# Side-chain swaps in an antibody Fv against a fungal P-loop NTPase

An arginine in a surface loop, approached by both acidic and aromatic antibody side chains, is the most distinctive residue of this site. It belongs to a P-loop containing nucleoside triphosphate hydrolase from Fungi incertae sedis. Every structure and binding outcome described here comes from computation, and none has been measured.

Target sequence: MYNRKEDYFVIILGLDNAGKTTLLERIKATYSSTEKPVHQTNCTHVGTIDMNATCINFWDLGGQSELRRLWSKYYAESHAILFVVDASDSERIKEAKSIFETITATEELDGLPLLLVANKADKANSMDLAQLKEMFNPIAVNLGARDSTVLSVSALRGQGVREAVDWLAIRLERNRANRPPVLRPL

Starting Fv: VH: EVQLVQSGAEVKKPGESLKISCQAFGYTSTNDALEWIRQMPGQGLEWIGLIFPGDSFINYNENFKGQATLSADKSSSTAYLQWSSLKASDTAMYFCARDTGEDDDTLALDYWGQGTMVTVSS VL: DVVMTQTPLSLPVTPGEPASISCTSGQSLLDPDVPTSMHWYLQKPGQSPKLLIYKESNRASGVPDRFSGSGSGTDFTLKISRVEAEDVGVYFCSQEVGFTSTFGQGTKLEIK

A model of the two together, with the target as the first chain:
């Protein structure tokens, strides 16, 4: 296996203005990217990070309501879900929760590791993890047996980004029997 | 209270390189951005780029890629701006500036260094 | 690149009178997932710039309440309700788009 790369694909979902693009830029800066990118013609933003024999490819899809119907085109190829919420935007949190509920109920995404990222966590008056967990708790039944958690980050300042990627990397490996990586030659 | 102290004025010839420093005193956080801005004589402000010393994330103004290089030494709370192959048109006051992280939703520049005047002439 | 246009470029004001400076972004944001913020700075003669207003309307620490900022979309305004002699200097708007900043040309406020 030393002569092959394992490709995992993580879809980054969430509302417009949640900070998905900023988070992707920080993920790319935190980890080196020495591999050629996987050719993609359908993504808005793509980032690839290299972790030895493993590549994690992030798909940053548009978050505006008109673009959300395009998300399902990527579900079958995804290995994990990174759902981004603006922890400082109490007015849109209900909209984010509704979309999150739809995502967790989607059969094609069943069993995938799901990371809920509470972005802008270092902003004054941002919801803390306990508040977010309590707010999202009523739909926890839709998570089933999948690996899932909530982490606080500041995409703008880089806080929590390494923890988020490390969490995903471990769970991508753990979920191989359900969603094996795509193998490509070195 | 944060204080940014820059290295002293420099006189350079075209083709020479520049390295100026910006040292932070008082309070510093590796999660805060440090940014560089220049001001040509009698002109407005031009943003050069930023660096986050904590994870070495750097972003440059596209007009200065290949000319400007940002770096930081966390152990001394010092950031550096290097400029390769100076031209007379690079004559300017060079400022470092940073936010304090008080508003973590923006990179507004709360603190500015005193400026480093760089004169490039033959 | 974002182009920031300030008007006026020169603003002579009688002490005690109001002043208003406009800043317009020259292009619409094409990606609404990239956060944007507008800031205002004052550079007094012989000094480094200082933050006045951040995120369109928030006064920086120590800034008198005669300064106010407003606006949305592409059009932003800085107002001074009663100009004082100490307000002389060059006012710059700045648009922060993701990890990139762009300054306007500056407005020179002078006492006439």
């Amino acid at each position: 296996m030393y002569n092959r790369k394992e490709d995992y694909f993580v879809i980054i979902l969430g509302l417009d203005n949640a900070g998905k693009t900023t988070l992707l830029e920080r993920i790319k800066a935190t980890y080196s990217s020495t591999e050629k990118p996987v050719h993609q013609t359908n993504c808005t933003h793509v980032g690839t990070i290299d972790m030895n024999a493993t590549c994690i490819n992030f798909w940053d899809l548009g978050g505006q309501s008109e673009l959300r119907r395009l998300w399902s085109k990527y579900y079958a190829e995804s290995h994990a879900i990174l759902f981004v919420v603006d922890a400082s935007d109490s007015e849109r949190i209900k909209e984010a929760k509704s979309i999150f509920e739809t995502i967790t109920a989607t059969e094609e995404l069943d069993g995938l590791p799901l990371l809920l990222v509470a972005n802008k966590a270092d902003k004054a008056n941002s919801m803390d993890l306990a508040q977010l967990k309590e707010m999202f708790n009523p739909i926890a039944v839709n998570l089933g047996a999948r690996d899932s958690t909530v982490l606080s980050v500041s995409a703008l300042r880089g806080q929590g980004v390494r923890e988020a990627v490390d969490w995903l990397a471990i769970r991508l490996e753990r979920n191989r029997a359900n969603r094996p990586p795509v193998l490509r030659p070195l | 209270e944060v204080q940014l102290v820059q290295s002293g004025a420099e006189v350079k010839k075209p083709g020479e390189s520049l390295k100026i420093s910006c040292q932070a005193f008082g309070y510093t956080s590796t999660n805060d951005a440090l940014e560089w801005i220049r001001q040509m004589p009698g002109q407005g402000l031009e943003w050069i780029g930023l660096i986050f010393p904590g994870d070495s994330f750097i972003n440059y103004n596209e007009n200065f890629k290949g000319q400007a290089t940002l770096s930081a030494d966390k152990s001394s709370s010092t950031a550096y701006l290097q400029w390769s192959s100076l031209k007379a048109s690079d004559t300017a006051m060079y400022f470092c500036a940073r936010d304090t992280g008080e508003d973590d939703d923006t990179l507004a520049l709360d603190y500015w260094g005193q400026g480093t005047m760089v004169t490039v002439s033959s | 690149d974002v182009v920031m246009t300030q008007t006026p470029l020169s603003l002579p004001v009688t002490p005690g009178e109001p002043a208003s400076i406009s800043c317009t972004s020259g292009q619409s944001l094409l990606d609404p997932d990239v956060p944007t913020s507008m800031h205002w700075y004052l550079q007094k003669p012989g000094q480094s710039p200082k933050l006045l207003i951040y995120k369109e309307s928030n006064r920086a620490s120590g800034v008198p309440d005669r300064f106010s900022g407003s606006g949305s979309g592409t059009d932003f305004t800085l107002k001074i309700s009663r100009v004082e002699a100490e307000d002389v200097g060059v006012y710059f708007c700045s648009q922060e788009v993701g990890f990139t900043s762009t300054f306007g040309q500056g407005t020179k406020l002078e006492i006439k």

Numbering runs sequentially along each chain rather than by an antibody convention. H: and L: mark the heavy and light chains, and residues without a prefix belong to the target.

The arginine is Arg157. In the starting model it forms salt bridges with H:Asp32 and H:Asp99 and rests against H:Phe52. That ring also meets Arg26, on a target helix, which pairs with H:Asp55. CDR-H3 reaches Lys120 and Lys123, while the light chain covers Thr21, Thr22 and the loop around Gly63. Each mutant is compared with the baseline, meaning the best design so far, initially this one.

1. H:D99Q with L:P32L makes the modelled interaction much weaker. In the baseline, H:Asp99 in CDR-H3 pairs with Arg157, and L:Pro32 in CDR-L1 lies against Gln64. Glutamine has no charge to offer the arginine, and leucine lacks proline's backbone constraint. Either could matter, but the mutant has no reliable pose to inspect.

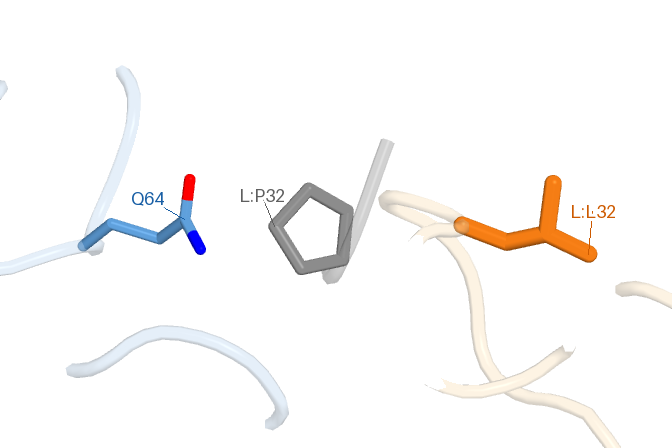
L:P32L near Gln64, laid onto the baseline pose, with the old side chain gray, the new one orange and target residues blue. Only one of the repeated predictions is pictured each time, with dashes for its possible hydrogen bonds; a bond that most other predictions lack is treated as absent in the text.

2. With H:D55V, H:D99W and L:F99Q, the modelled interaction weakens sharply. The heavy-chain swaps remove the carboxylates facing Arg26 and Arg157, while CDR-L3 gives up a ring that lies against Thr22, Arg26 and Leu156. No trustworthy pose emerges, and the cost cannot be divided among the swaps.

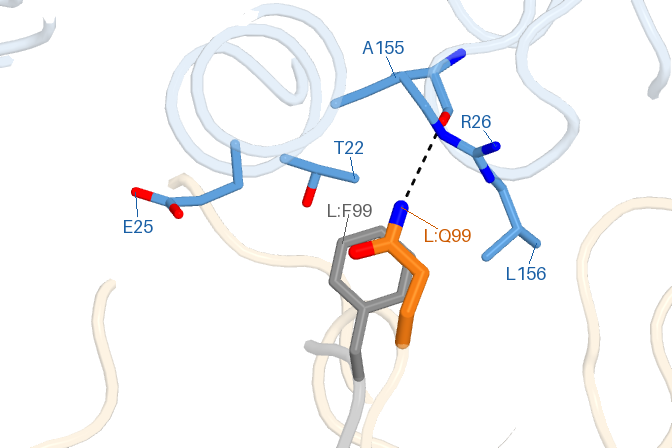
L:F99Q with Thr22, Glu25, Arg26 and Leu156.

3. Combining H:D99E, L:P32L and L:D33Q also gives a far weaker modelled interaction. L:Asp33 ordinarily pairs with Lys20 and hydrogen-bonds to the Gly63 backbone. Glutamate keeps the charge near Arg157 but lengthens the side chain, so reach may matter there. With the pose uncertain, the CDR-L1 swaps are equally plausible causes.

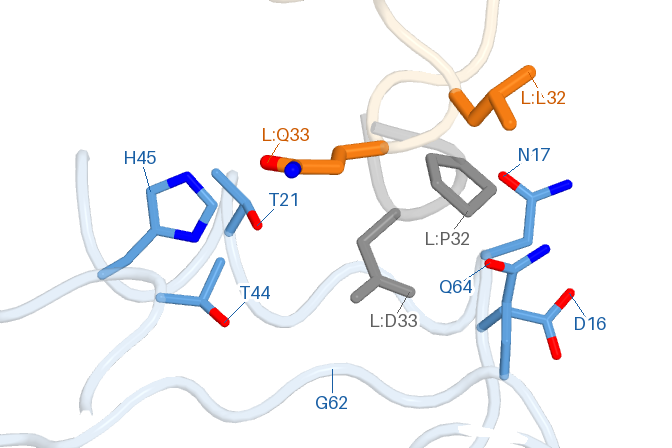
L:D33Q and L:P32L laid onto the baseline pose, near Asp16, Asn17, Gly62 and Gln64.

4. H:T106S, H:D110I and L:G98L together strengthen the modelled interaction. L:Gly98 in CDR-L3 makes no lasting contact, whereas leucine settles against Thr21 and Glu25 on the helix. H:Ser106 keeps the hydrogen bond from its backbone to Arg157, and H:110 stays clear of the target before and after. Elsewhere, H:Asp32 loses its salt bridge, and L:Asp33 no longer sits close to the like-charged Asp60. The added packing is an attractive explanation, though no swap is tested alone. All three enter the baseline.

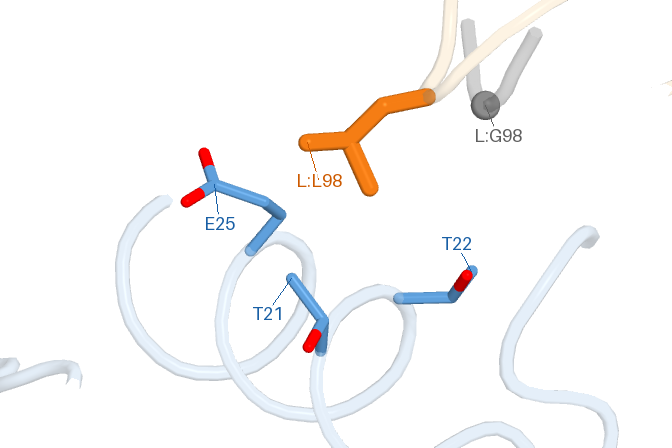
L:G98L beside Thr21, Thr22 and Glu25.

5. The modelled interaction gets weaker with L:P32S and L:P35I. In this baseline, L:Pro32 contacts Asp16 and Gln64 and shares a backbone hydrogen bond with Asn17, all of which serine loses. Isoleucine does more than the barely engaged L:Pro35, reaching Thr22, Lys120 and Leu156. L:Asp33, however, trades its Gly63 hydrogen bond for one with Thr21. Removing both prolines probably reshapes CDR-L1 at a cost the new contacts do not cover.

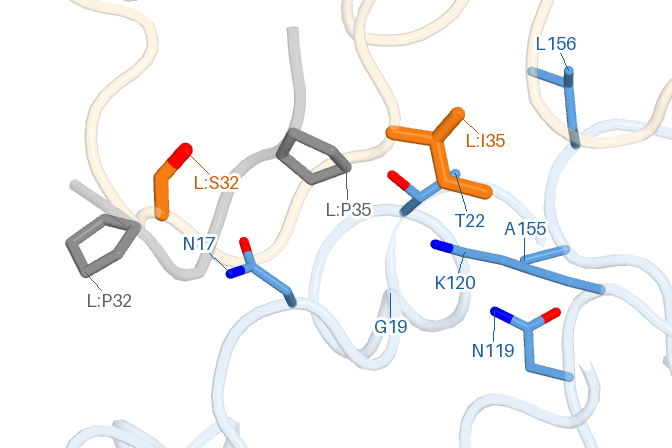
L:P35I and L:P32S with Asn17, Thr22, Lys120 and Leu156.

6. H:N31Y, H:S106V and L:D31N leave the modelled interaction essentially unchanged. Both heavy-chain positions hydrogen-bond to Arg157 through their backbones, which the new residues do just as well. H:Tyr31 still lies against Gln159, and L:31 only grazes His45 either way. H:Asp32 regains its salt bridge and L:Phe99 loses touch with Glu25. The baseline stays.

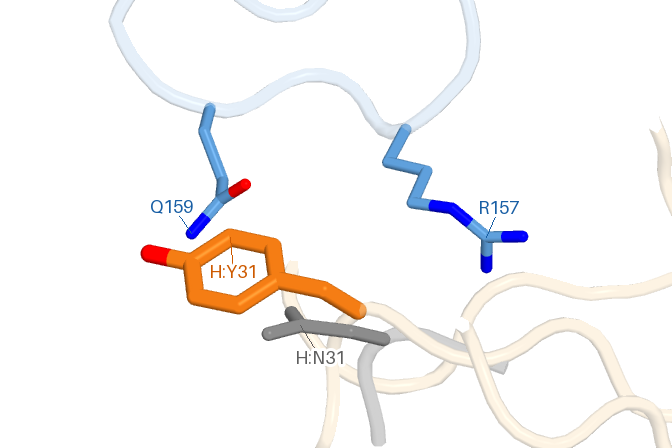
H:N31Y next to Arg157 and Gln159.

7. Pairing H:F52V with L:E96S weakens the modelled interaction greatly. H:Phe52 in CDR-H2 offers a broad aromatic surface to Arg26 and Arg157, which a short, branched valine is unlikely to match. L:Glu96 merely brushes Leu156. The ring is the more obvious loss, but no dependable pose is available to check that.

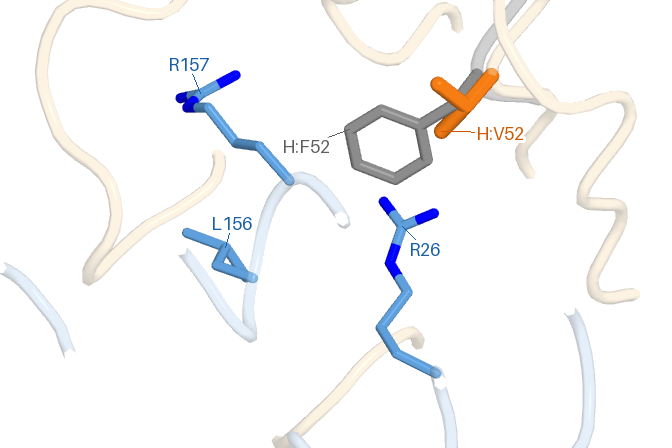
H:F52V laid onto the baseline pose, with Arg26, Leu156 and Arg157.

8. H:F52Q and L:L98E produce a much weaker modelled interaction. H:Gln52 hydrogen-bonds to Arg26 and still touches Arg157, but apparently a polar contact is no substitute for the ring. L:Glu98 loses the leucine's contact with Thr21 and puts a negative charge beside Glu25, where repulsion is likely. CDR-L1 also lets go of Gly63 and Gln64.

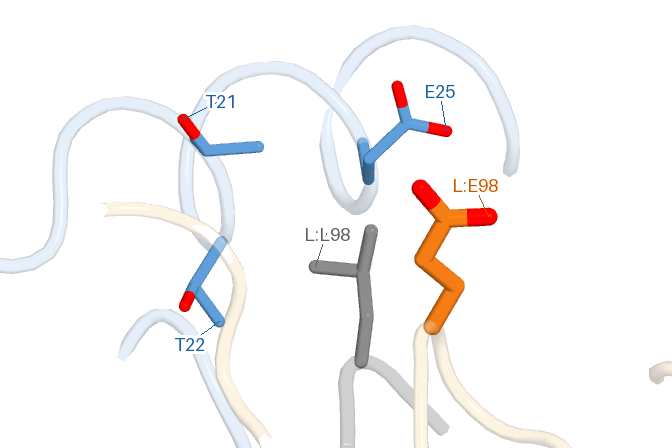
L:L98E beside Thr21, Thr22 and Glu25.

9. Under H:F52G and H:D104A, the modelled interaction becomes far weaker. Glycine makes none of the ring's contacts with the arginines. H:Ala104 fits against Lys120 and Lys123 but gives up the aspartate's hydrogen bond to Ser154. L:Asp33 also shifts from Gly63 to Asn17. The missing ring again looks costly, although the alanine may contribute.

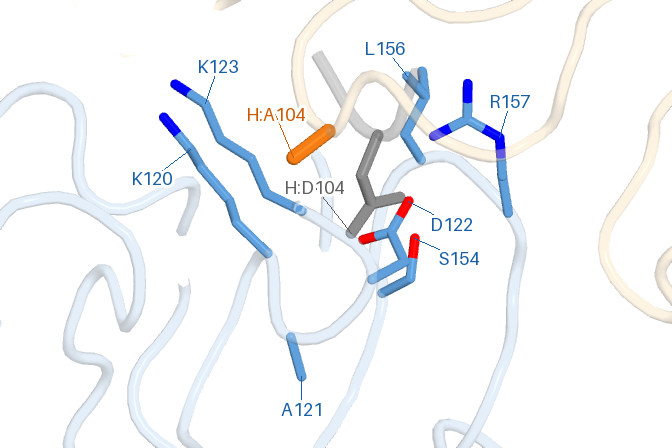
H:D104A among Lys120, Asp122, Lys123 and Ser154.

10. L:D33L with L:P35N weakens the modelled interaction. Leucine still touches Asp16 and Gly62 and adds Thr44, but it can make neither the Lys20 salt bridge nor the Gly63 hydrogen bond. L:Asn35 is as peripheral as the proline it replaces. This pocket seems to prefer a carboxylate, though the lost proline may also affect the loop.

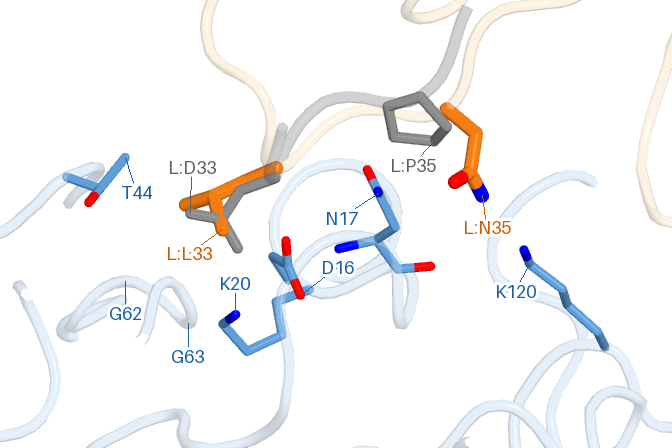
L:D33L and L:P35N with Asp16, Lys20, Gly62 and Gly63.

11. A weaker modelled interaction follows from H:G101S, H:S106E and L:E96M. H:101 still only skims Arg157, H:Glu106 retains the backbone hydrogen bond, and L:Met96 loses a marginal touch on Leu156. Salt bridges even appear between H:Asp32 and Arg157 and between H:Asp103 and Lys123. The contacts do not account for this result.

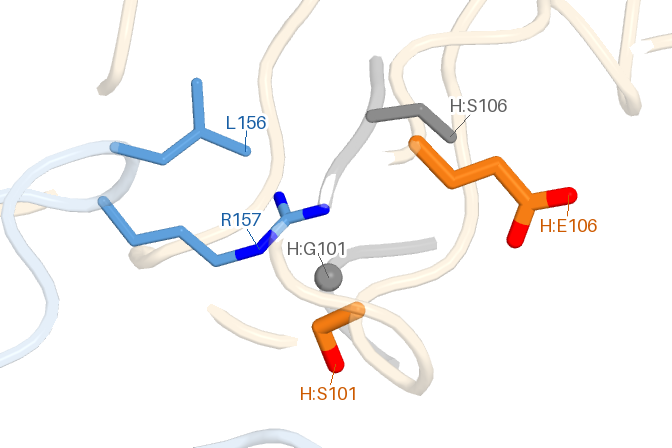
H:S106E and H:G101S near Leu156 and Arg157.

12. H:F52N, L:P32L and L:F99L leave the modelled interaction far weaker. They remove the ring at the arginines, the proline near Asn17 and Gln64, and the ring spanning Thr22, Glu25, Arg26 and Leu156. Leucine is hydrophobic but lacks phenylalanine's flat face. The mutant cannot be placed with confidence, so individual effects remain unresolved.

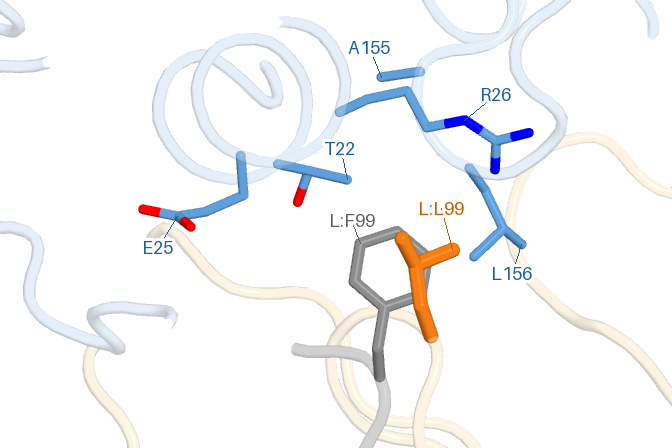
L:F99L with Thr22, Glu25, Arg26 and Leu156.

13. With H:D99Y and H:D105I, the modelled interaction again gets much weaker. These aspartates pair with Arg157 and with Lys120 and Lys123, respectively. Uncharged replacements plausibly leave that basic patch short of partners, although no well-defined pose results.

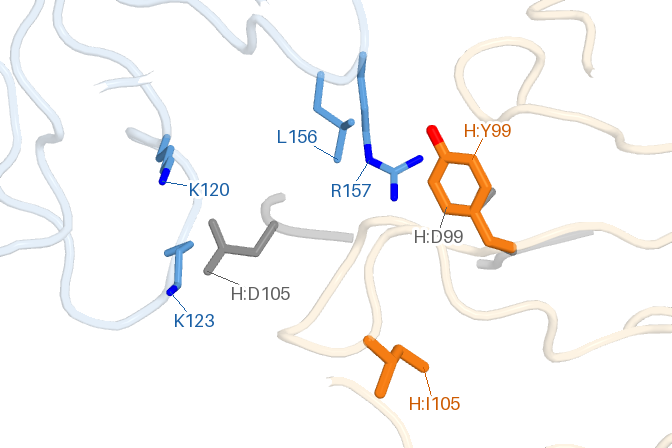
H:D105I and H:D99Y laid onto the baseline pose, facing Lys120, Lys123 and Arg157.

14. H:D32S with H:A108P makes the modelled interaction stronger. H:32 in CDR-H1 only grazes Arg157, whether as aspartate or serine, and H:108 has no persistent target contact in either form. The contacts therefore offer no explanation. Proline might steady CDR-H3, but that is conjecture. Both swaps are carried forward.

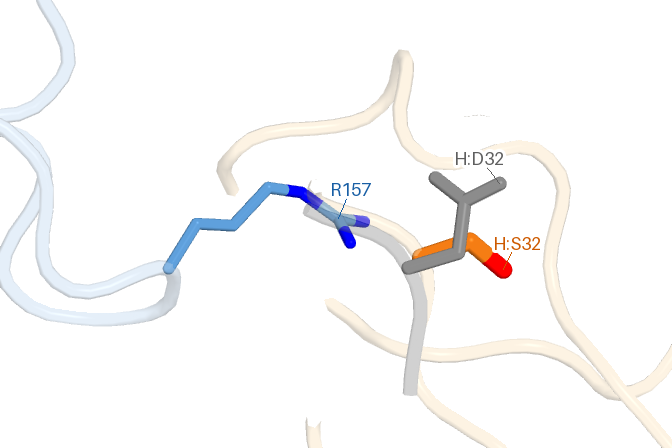
H:D32S near Arg157.

The best design is mutant 14, which carries H:D32S, H:T106S, H:A108P, H:D110I and L:G98L. Its interface is confidently modelled, and its predicted interaction is far stronger than that of the starting Fv.

Final Fv: VH: EVQLVQSGAEVKKPGESLKISCQAFGYTSTNSALEWIRQMPGQGLEWIGLIFPGDSFINYNENFKGQATLSADKSSSTAYLQWSSLKASDTAMYFCARDTGEDDDSLPLIYWGQGTMVTVSS VL: DVVMTQTPLSLPVTPGEPASISCTSGQSLLDPDVPTSMHWYLQKPGQSPKLLIYKESNRASGVPDRFSGSGSGTDFTLKISRVEAEDVGVYFCSQEVLFTSTFGQGTKLEIK

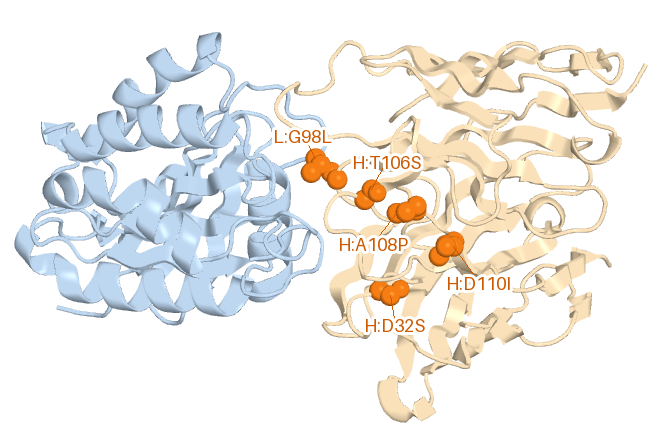
The final complex, with the target pale blue, the Fv pale orange and side chains that differ from the start as orange spheres.

What the predictions favor is acidic and aromatic side chains around the target's basic residues. Arg157 takes an aspartate at H:99 and shares a phenylalanine at H:52 with Arg26. Every mutant altering either position is predicted to be much weaker, though each carries other swaps too. H:Asp55 pairs with Arg26, and H:Asp105 with Lys120 and Lys123. Nonpolar side chains suit the helix and neighbouring Leu156, with leucine at L:98 and phenylalanine at L:99. The Gly63 and Gln64 loop is best served by L:Pro32 and L:Asp33.

Positions that bond through their backbone, H:31 and H:106, allow some variety, and H:32 needs no charge. The models argue against placing an acid beside Glu25, shrinking the aromatic rings, neutralizing the anchoring aspartates or removing the CDR-L1 prolines. Extra salt bridges do not by themselves ensure a stronger predicted interaction.